# Fitting a nanobody to a YCII-related domain

A lone aspartate sits in a loop beside a largely hydrophobic, helical surface of the YCII-related domain-containing protein from Duganella guangzhouensis. It was the only charged residue in the site covered by this nanobody (VHH). All structures and outcomes here were computed, not measured at the bench.

Target sequence: MTRVTFLARRSVMPTTKYVLFYKPDPAAFPKAGALFPSHVAHFSAFREQGRLISFGAFADLVGHGSMGIFPSKADAEEFVKNDPFVKEGIVATHEIREWTDSVG

Starting nanobody: QVQLQESGGGLVQAGGSLRLSCAASGSISIFNILGWYRQAPGKLRELVAAISRLGTTVYADSVKGRFTISRDNAKNTVYLQMNSLKAEDTAVYYCNAFRYRGLSFDLYWGQGTQVTVSS

A model of the two together, with the target as the first chain:
């Protein structure tokens, strides 16, 4: 049953990804409005170049912040370095973790 | 658009208490963060307390243990209970609401309420 096995393997194809976690500084949130268009331009450019897989916020922004998923550690690191939200202190801290994506 | 209206400010002796209220003209359950900020004359506006949609709170170090933020979604109101007030707490207090919408967000401020703590 080679065709069934091949199809099952094609539906899940493990890869290595890098997950960026942002922790916000709530004191800086009032600045986010003016900076938000540049933040959107930043993650949109990364996505258009294939350097960002997903980006968004947790429901509990204060407690859990936001995250992005990247194809490489270098992409995640450059994203942080050039993010207006990091440069202007809206993001207080960040962490990048290597992640085995079981499904692809 | 949501409008925010603070009330409950005033003159109080050091060591006293005040409770600030922030009434919203619409549902507060949609906001990711609700908060209180303050600004004293000649100083930058600073965070006092914030509360997330799911109830996680954060406080400025200068108010921890003395101030409590809370919310009542049914009344569309955010509260700041201020106990053990000090002269350094004298400021205009602003209610703030923030909603993240993915590609945009909404940021609302109240008009402010004066709190004056006399020695």
């Amino acid at each position: 049953m080679t065709r069934v096995t091949f199809l099952a393997r094609r539906s899940v194809m493990p890869t290595t990804k890098y997950v960026l976690f942002y922790k916000p500084d709530p004191a800086a949130f009032p600045k986010a409005g003016a900076l938000f268009p540049s933040h959107v331009a930043h993650f949109s450019a990364f996505r258009e170049q294939g350097r960002l897989i997903s980006f968004g916020a947790f429901a509990d922004l204060v407690g859990h912040g936001s995250m992005g998923i990247f194809p490489s550690k270098a992409d995640a690191e450059e994203f942080v370095k050039n993010d207006p939200f990091v440069k202007e202190g809206i993001v207080a801290t960040h962490e990048i973790r290597e992640w085995t994506d079981s499904v692809g | 658009q949501v409008q925010l209206q603070e009330s409950g400010g005033g003159l109080v002796q050091a060591g006293g208490s005040l409770r600030l209220s922030c009434a919203a003209s619409g549902s507060i359950s949609i906001f990711n963060i609700l908060g209180w900020y303050r600004q004293a004359p000649g100083k930058l506006r600073e965070l006092v307390a914030a509360i997330s949609r799911l109830g996680t709170t954060v406080y400025a170090d200068s108010v921890k243990g003395r101030f409590t933020i809370s919310r009542d979604n049914a009344k569309n109101t955010v509260y700041l209970q201020m106990n053990s007030l000090k002269a350094e707490d004298t400021a205009v207090y602003y209610c703030n609401a923030f909603r993240y919408r993915g590609l945009s967000f909404d940021l609302y401020w109240g008009q402010g309420t004066q709190v004056t703590v006399s020695s």

Numbering is sequential along each chain and follows no antibody scheme. Each design was made from, and compared with, the best so far, called the reference. Initially that was the starting nanobody.

## CDR3 and CDR2 across the target surface

With S104R in CDR3, the overall complex was predicted to be about as tightly bound as before. The serine only grazed target F36, and so did the arginine, so the extra length and positive charge apparently found no partner. The mutation was not kept.

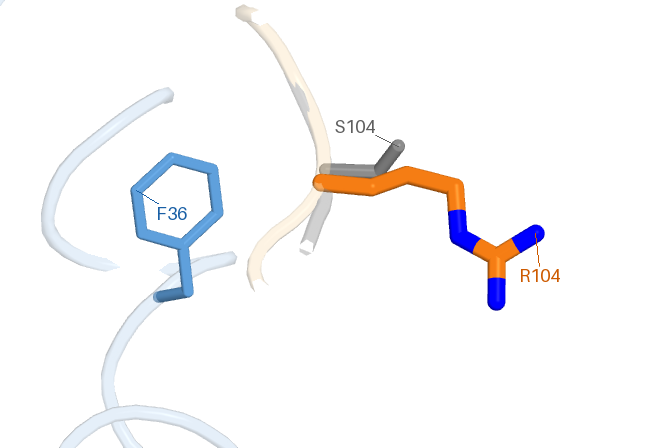
S104R beside target F36, with the old side chain in gray, the new one in orange and the target in blue. Throughout, dashed lines are the polar contacts of just the one model drawn; the discussion ignores those that don't recur across predictions.

With Y100I and L103D in CDR3, the modelled association deteriorated. Binder Y100 had rested against target F36 and A57, whereas isoleucine only brushed A57 and L61. Binder position 103 exchanged a leucine contact with target F43 for an aspartate contact with V40, and binder T56 lost touch with target G63. Reduced hydrophobic packing may have been the cost, but neither mutation could be blamed individually. Both were dropped.

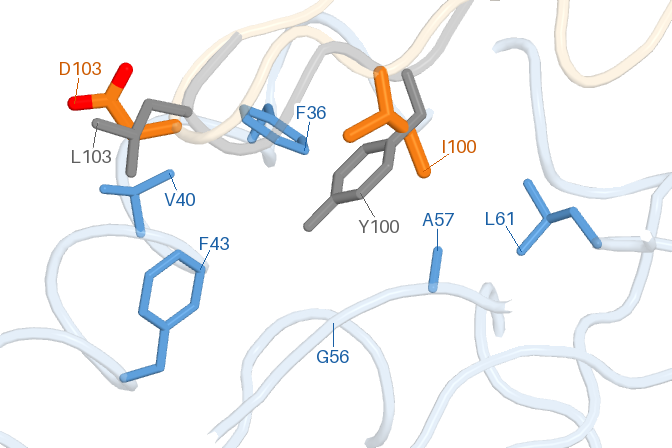
Y100I and L103D among target residues including F36, V40, F43 and A57.

S52F in CDR2 and Y100F in CDR3 left the nanobody a weaker predicted binder. Binder F100 kept the tyrosine's contacts with target F36 and A57. Binder position 52, however, gave up its hydrogen bond to target D60, and its new ring lay against target F29, P30, L61 and V62. The nanobody shifted, separating its I33 from target V62 and its framework residues Y37 and L47 from their contacts with target P26. A bulky ring replacing a small hydrogen-bond donor seemed the likelier cause, though it was not tested alone. The reference stayed.

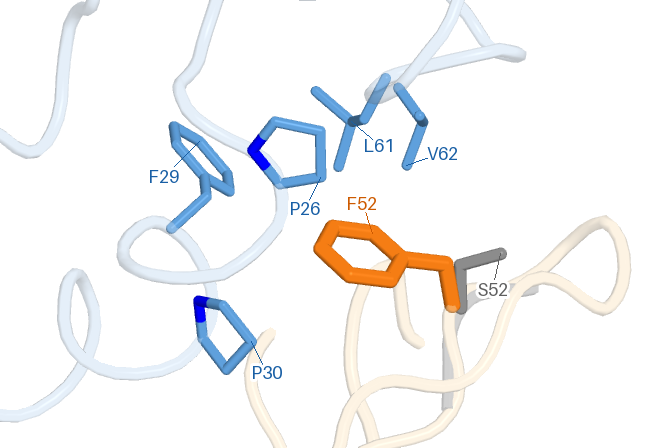
S52F near target P26, F29, P30, L61 and V62, with the old binder overlaid on the new pose.

G102I with F105T, both in CDR3, was a large loss for predicted binding. In the reference, binder G102 skimmed target F36 and F43, while binder F105 lay across target A32, G33 and F36. The variant could not be placed reliably, so its contacts were unknown. Threonine may have been too small to replace the ring, or isoleucine may have distorted a turn that needed glycine. Neither was kept.

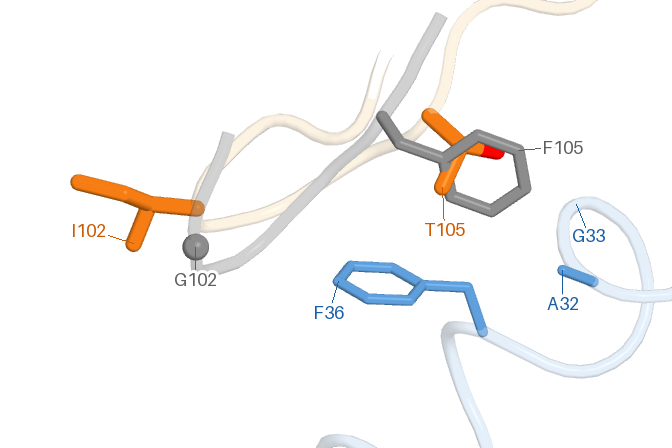
F105T and G102I with target A32, G33 and F36.

Two mutations were made in CDR3, L103M and F105Y, and predicted binding hardly changed. Binder M103 retained target F43 and also reached V40. Binder Y105 stayed against target G33 and F36, losing A32 but hydrogen-bonding to the G33 backbone. Keeping one position hydrophobic and the other aromatic probably explained the tolerance. The reference was retained.

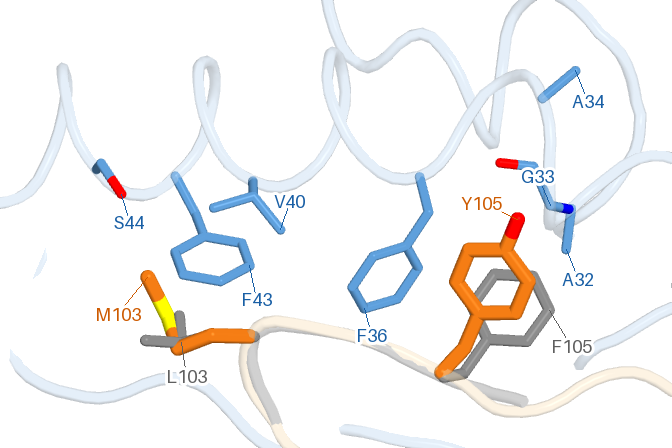
F105Y and L103M among target residues including G33, F36, V40 and F43.

The S104V variant showed essentially unchanged predicted binding. Valine made the same marginal contact with target F36 as serine, so a greasier side chain apparently bought nothing here. Elsewhere, binder F98 lost its contact with target L61 without an evident penalty. The valine was not carried forward.

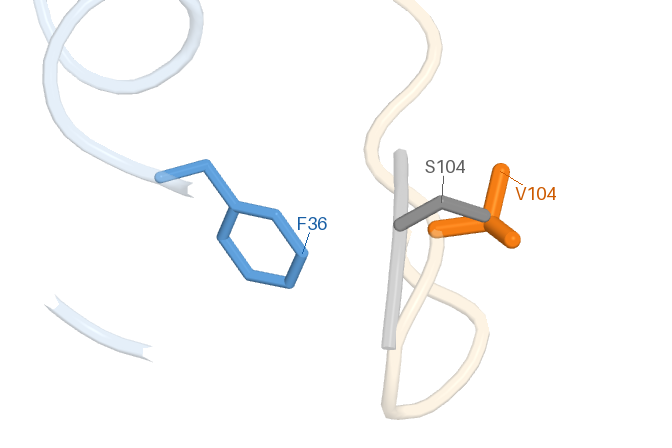
S104V next to target F36.

With L103I, the modelled complex seemed about as tightly bound as the reference. Isoleucine touched target V40 as well as F43, where leucine had touched only F43. As with methionine, the added contact brought no clear benefit, suggesting that this patch accepted several hydrophobic shapes. Leucine stayed.

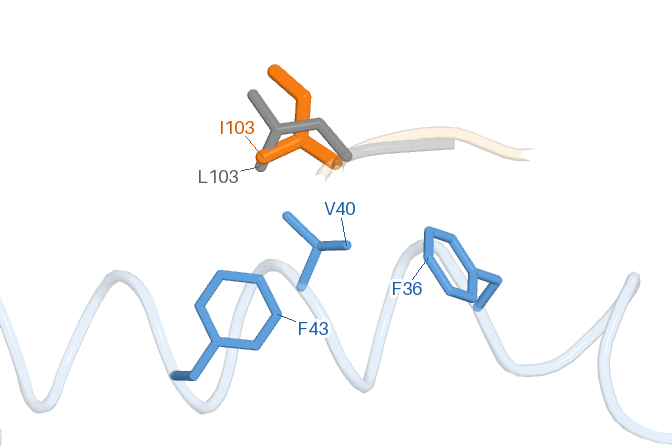
L103I with target F36, V40 and F43.

With F105Y alone, the predicted association held. The new hydroxyl again bonded to the backbone of target G33, and the ring remained on G33 and F36. The contact with target A32 disappeared, as did that between binder V58 and target V62. Gains and losses may have cancelled, and phenylalanine remained in the reference.

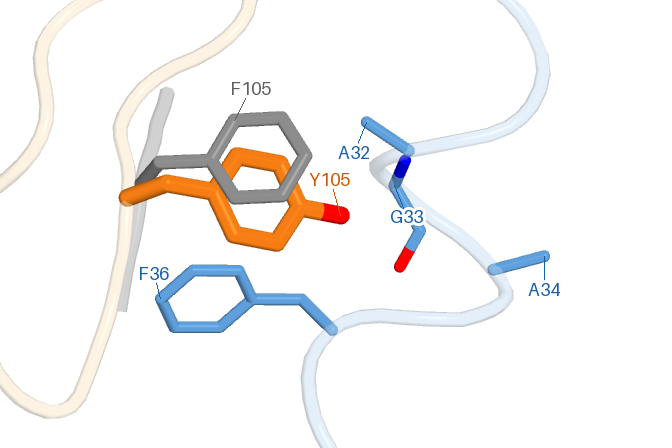
F105Y alongside target A32, G33, A34 and F36.

## CDR2 and CDR1 around target D60 and V62

T56L in CDR2 left the nanobody a far weaker predicted binder. The threonine had hydrogen-bonded to target D60 and nestled against G63, whereas the leucine variant had no dependable binding arrangement. Leucine is larger and offers a carboxylate no side-chain hydrogen bond, so crowding, the missing hydroxyl or both were plausible causes. The mutation was dropped.

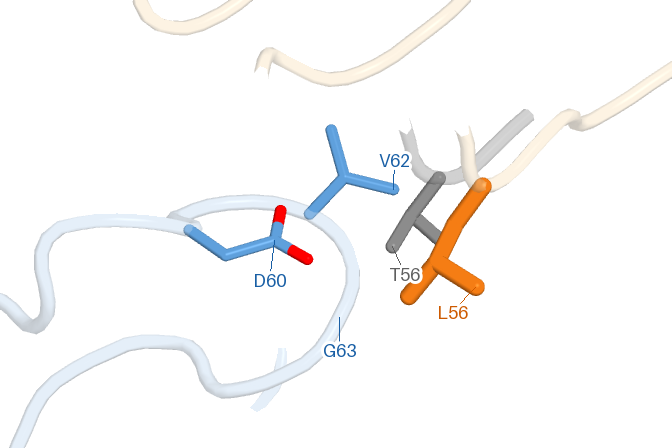
T56L with target D60, V62 and G63.

I33V in CDR1 was a gain for predicted binding. Valine sat against the same hydrophobic cluster as isoleucine, target F29, L61 and V62, while neighbouring binder N32 lost its contact with L61. The contacts did not explain the improvement, although a side chain shorter by one carbon may have fitted more comfortably. This design became the reference.

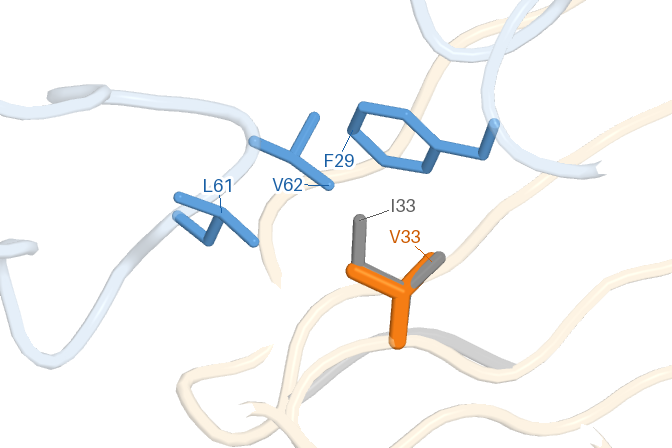
I33V against target F29, L61 and V62.

## CDR3 along target F29 to F36

The mutation S104E was made in CDR3, and the computed outcome was no real change. Glutamate, like serine, scarcely reached target F36. Positive, hydrophobic and negative side chains had now behaved alike here, as expected of a position on the fringe of an interface. Serine stayed.

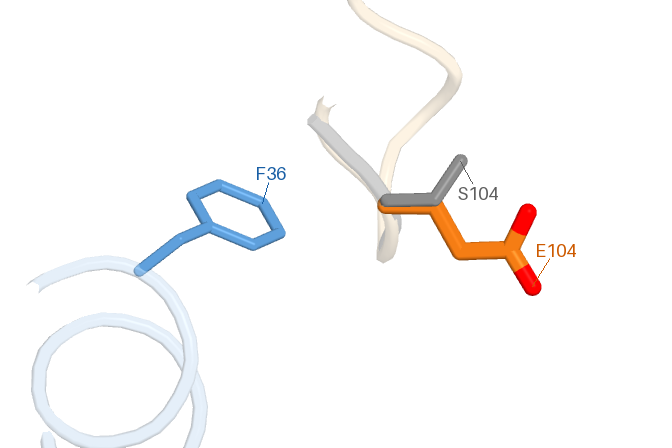
S104E beside target F36.

The L107M variant showed better predicted binding. Leucine at this CDR3 position had leaned on target P30, and methionine kept that contact while adding F29. Its flexible, unbranched chain probably reached the aromatic residue more easily. M107 joined V33 in the reference.

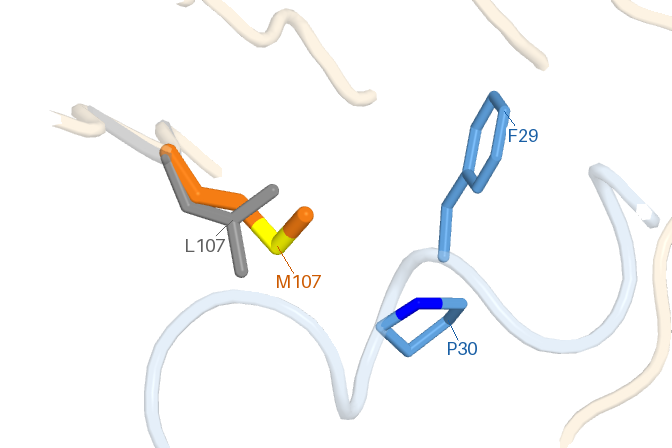
L107M with target F29 and P30.

With Y100V and M107Q, the overall complex was predicted to be more tightly bound. Binder V100 kept contact with target F36 but gave up A57. Binder Q107 replaced methionine's packing against target F29 and P30 with a hydrogen bond to the F29 backbone. Even a hydrophobic helix can expose polar backbone groups, and an amide is well suited to pairing with them. That bond may have helped, although the valine could also have contributed. Both mutations were carried forward.

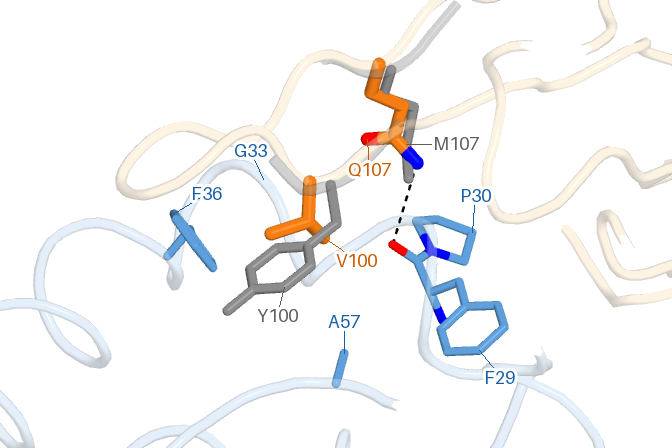
M107Q and Y100V among target F29, P30, G33, F36 and A57.

## The CDR2 and CDR3 sides of the interface

With T56S and F105Y, the predicted association deteriorated sharply. Binder S56 preserved the hydrogen bond to target D60 and the contact with V62 that threonine made in this reference, but lost G63. Binder Y105 still covered target A32, G33 and F36, and now bonded to the F29 backbone, while binder Q107 lost its own bond there. F105Y had been neutral with leucine at 107, so tyrosine may have been competing with the glutamine. The loss of threonine's methyl group could also have mattered. Neither mutation was kept.

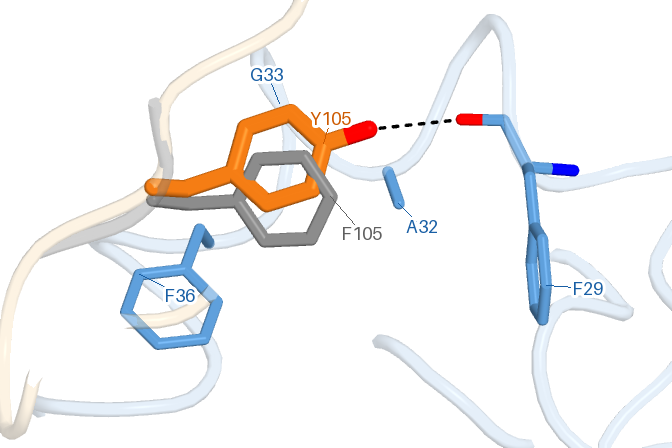
F105Y near target F29, A32, G33 and F36.

V58Y in CDR2 and Q107V in CDR3 left the nanobody a weaker binder in the prediction. Binder Y58 kept target P26 but lost V62. Binder V107 could not replace glutamine's bond to target F29 and merely brushed G33. The framework was affected too: binder Y37 lost its hydrogen bond to the target P26 backbone, and binder W109 came off target P30. Either mutation might have unsettled this side of the interface, and both were discarded.

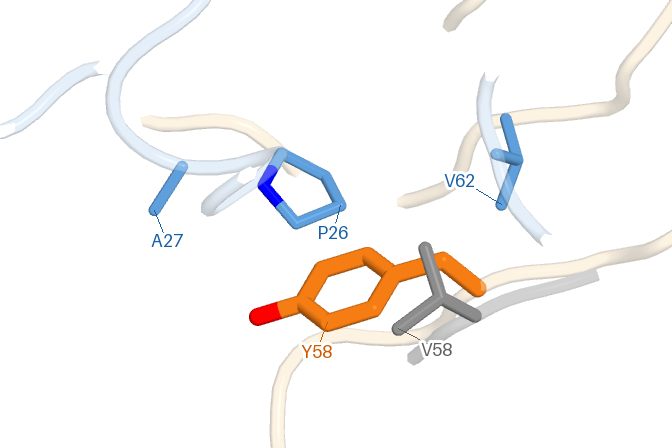
V58Y with target P26, A27 and V62.

F98W in CDR3 was a loss for predicted binding. Tryptophan met target F29 and L61, just as phenylalanine did in the reference, so the contacts offered no explanation. The larger indole may simply have fitted less well. Phenylalanine stayed.

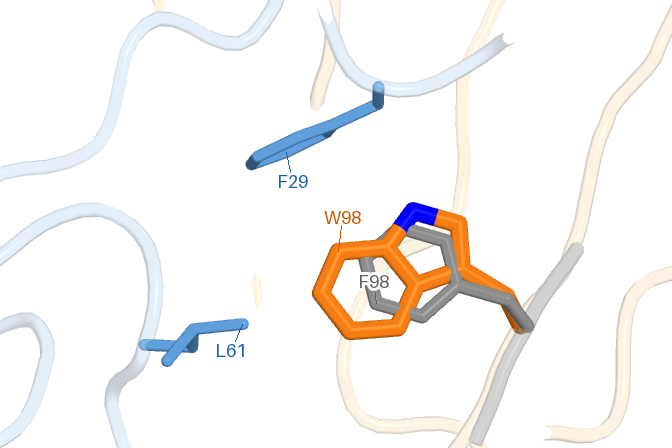
F98W beside target F29 and L61.

R53P and L54I were introduced together in CDR2, and the computed outcome was a decline. Binder position 53 only skimmed target A59 as either arginine or proline. Binder I54 stayed against target D60 but lost leucine's contact with A59, and binder T56 lost target V62. Proline and a beta-branched neighbour both restrict the backbone, so they may have reshaped the loop. The pair was dropped.

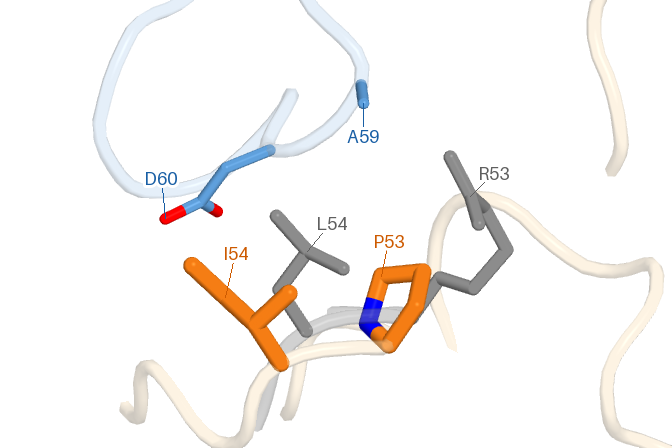
L54I and R53P next to target A59 and D60.

The variant with L103D and S104E in CDR3 showed roughly unchanged predicted binding. Binder L103 had contacted target V40 and F43 in this reference, and aspartate retained only V40. Binder E104 remained at the margin of target F36. Tolerance of two added negative charges suggested that this stretch stayed fairly exposed to solvent and that the F43 contact was dispensable here. The reference did not change.

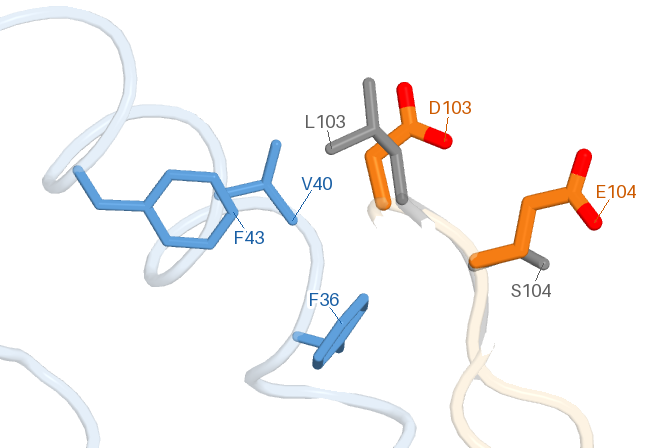
L103D and S104E with target F36, V40 and F43.

With Q107L, the modelled complex seemed more loosely bound. Restoring the original leucine recovered its contact with target P30 but removed the hydrogen bond to the F29 backbone. As a single mutation, it showed that glutamine was favored over leucine in this background, probably because of that bond. Glutamine stayed.

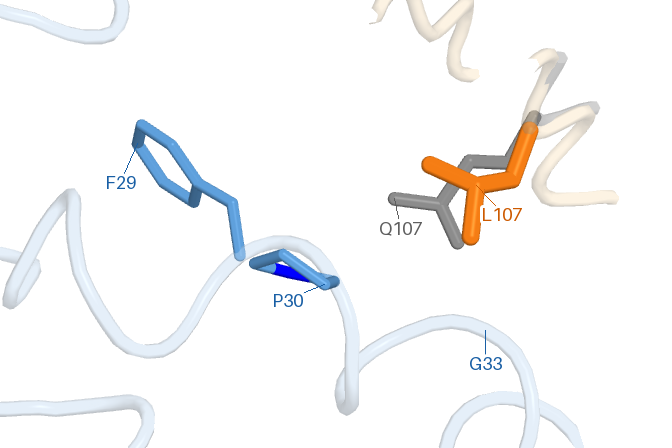
Q107L near target F29, P30 and G33.

## The whole interface

The best design carried I33V, Y100V and L107Q, the last reached by way of methionine. It was predicted to bind far better than the starting nanobody, and its interface was modelled with confidence.

Final nanobody: QVQLQESGGGLVQAGGSLRLSCAASGSISIFNVLGWYRQAPGKLRELVAAISRLGTTVYADSVKGRFTISRDNAKNTVYLQMNSLKAEDTAVYYCNAFRVRGLSFDQYWGQGTQVTVSS

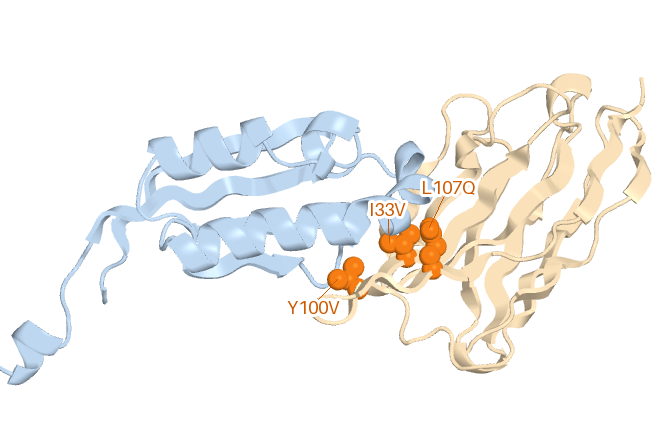
The final complex, with the target in pale blue, the binder in pale orange and side chains that differ from the start as orange spheres.

The predictions favored hydrophobic packing held in register by hydrogen bonds. Binder S52 and T56 offered small hydroxyl-bearing side chains to target D60, with binder L54 packed alongside. Binder Q107 and Y37 bonded to the target backbone at F29 and P26, respectively.

For packing, the favored binder had a compact V33 and a phenylalanine at 98 against target F29 and L61, and an aromatic F105 over target A32, G33 and F36. Valine sufficed at binder position 100, though it was never tested alone. Binder L47, V58 and W109 covered the region of target P26 and P30. Binder positions 103 and 104 were permissive, making them the likeliest places to accept charge.

The predictions argued against bulky hydrophobic residues at binder positions 52 and 56, tryptophan at 98, and trading Q107 for leucine. On the weaker evidence of paired mutations, they also discouraged tyrosine at 58 with valine at 107, stiffening CDR2 at 53 and 54, replacing G102 while removing the ring at 105, and combining S56 with Y105 when Q107 already held the target backbone.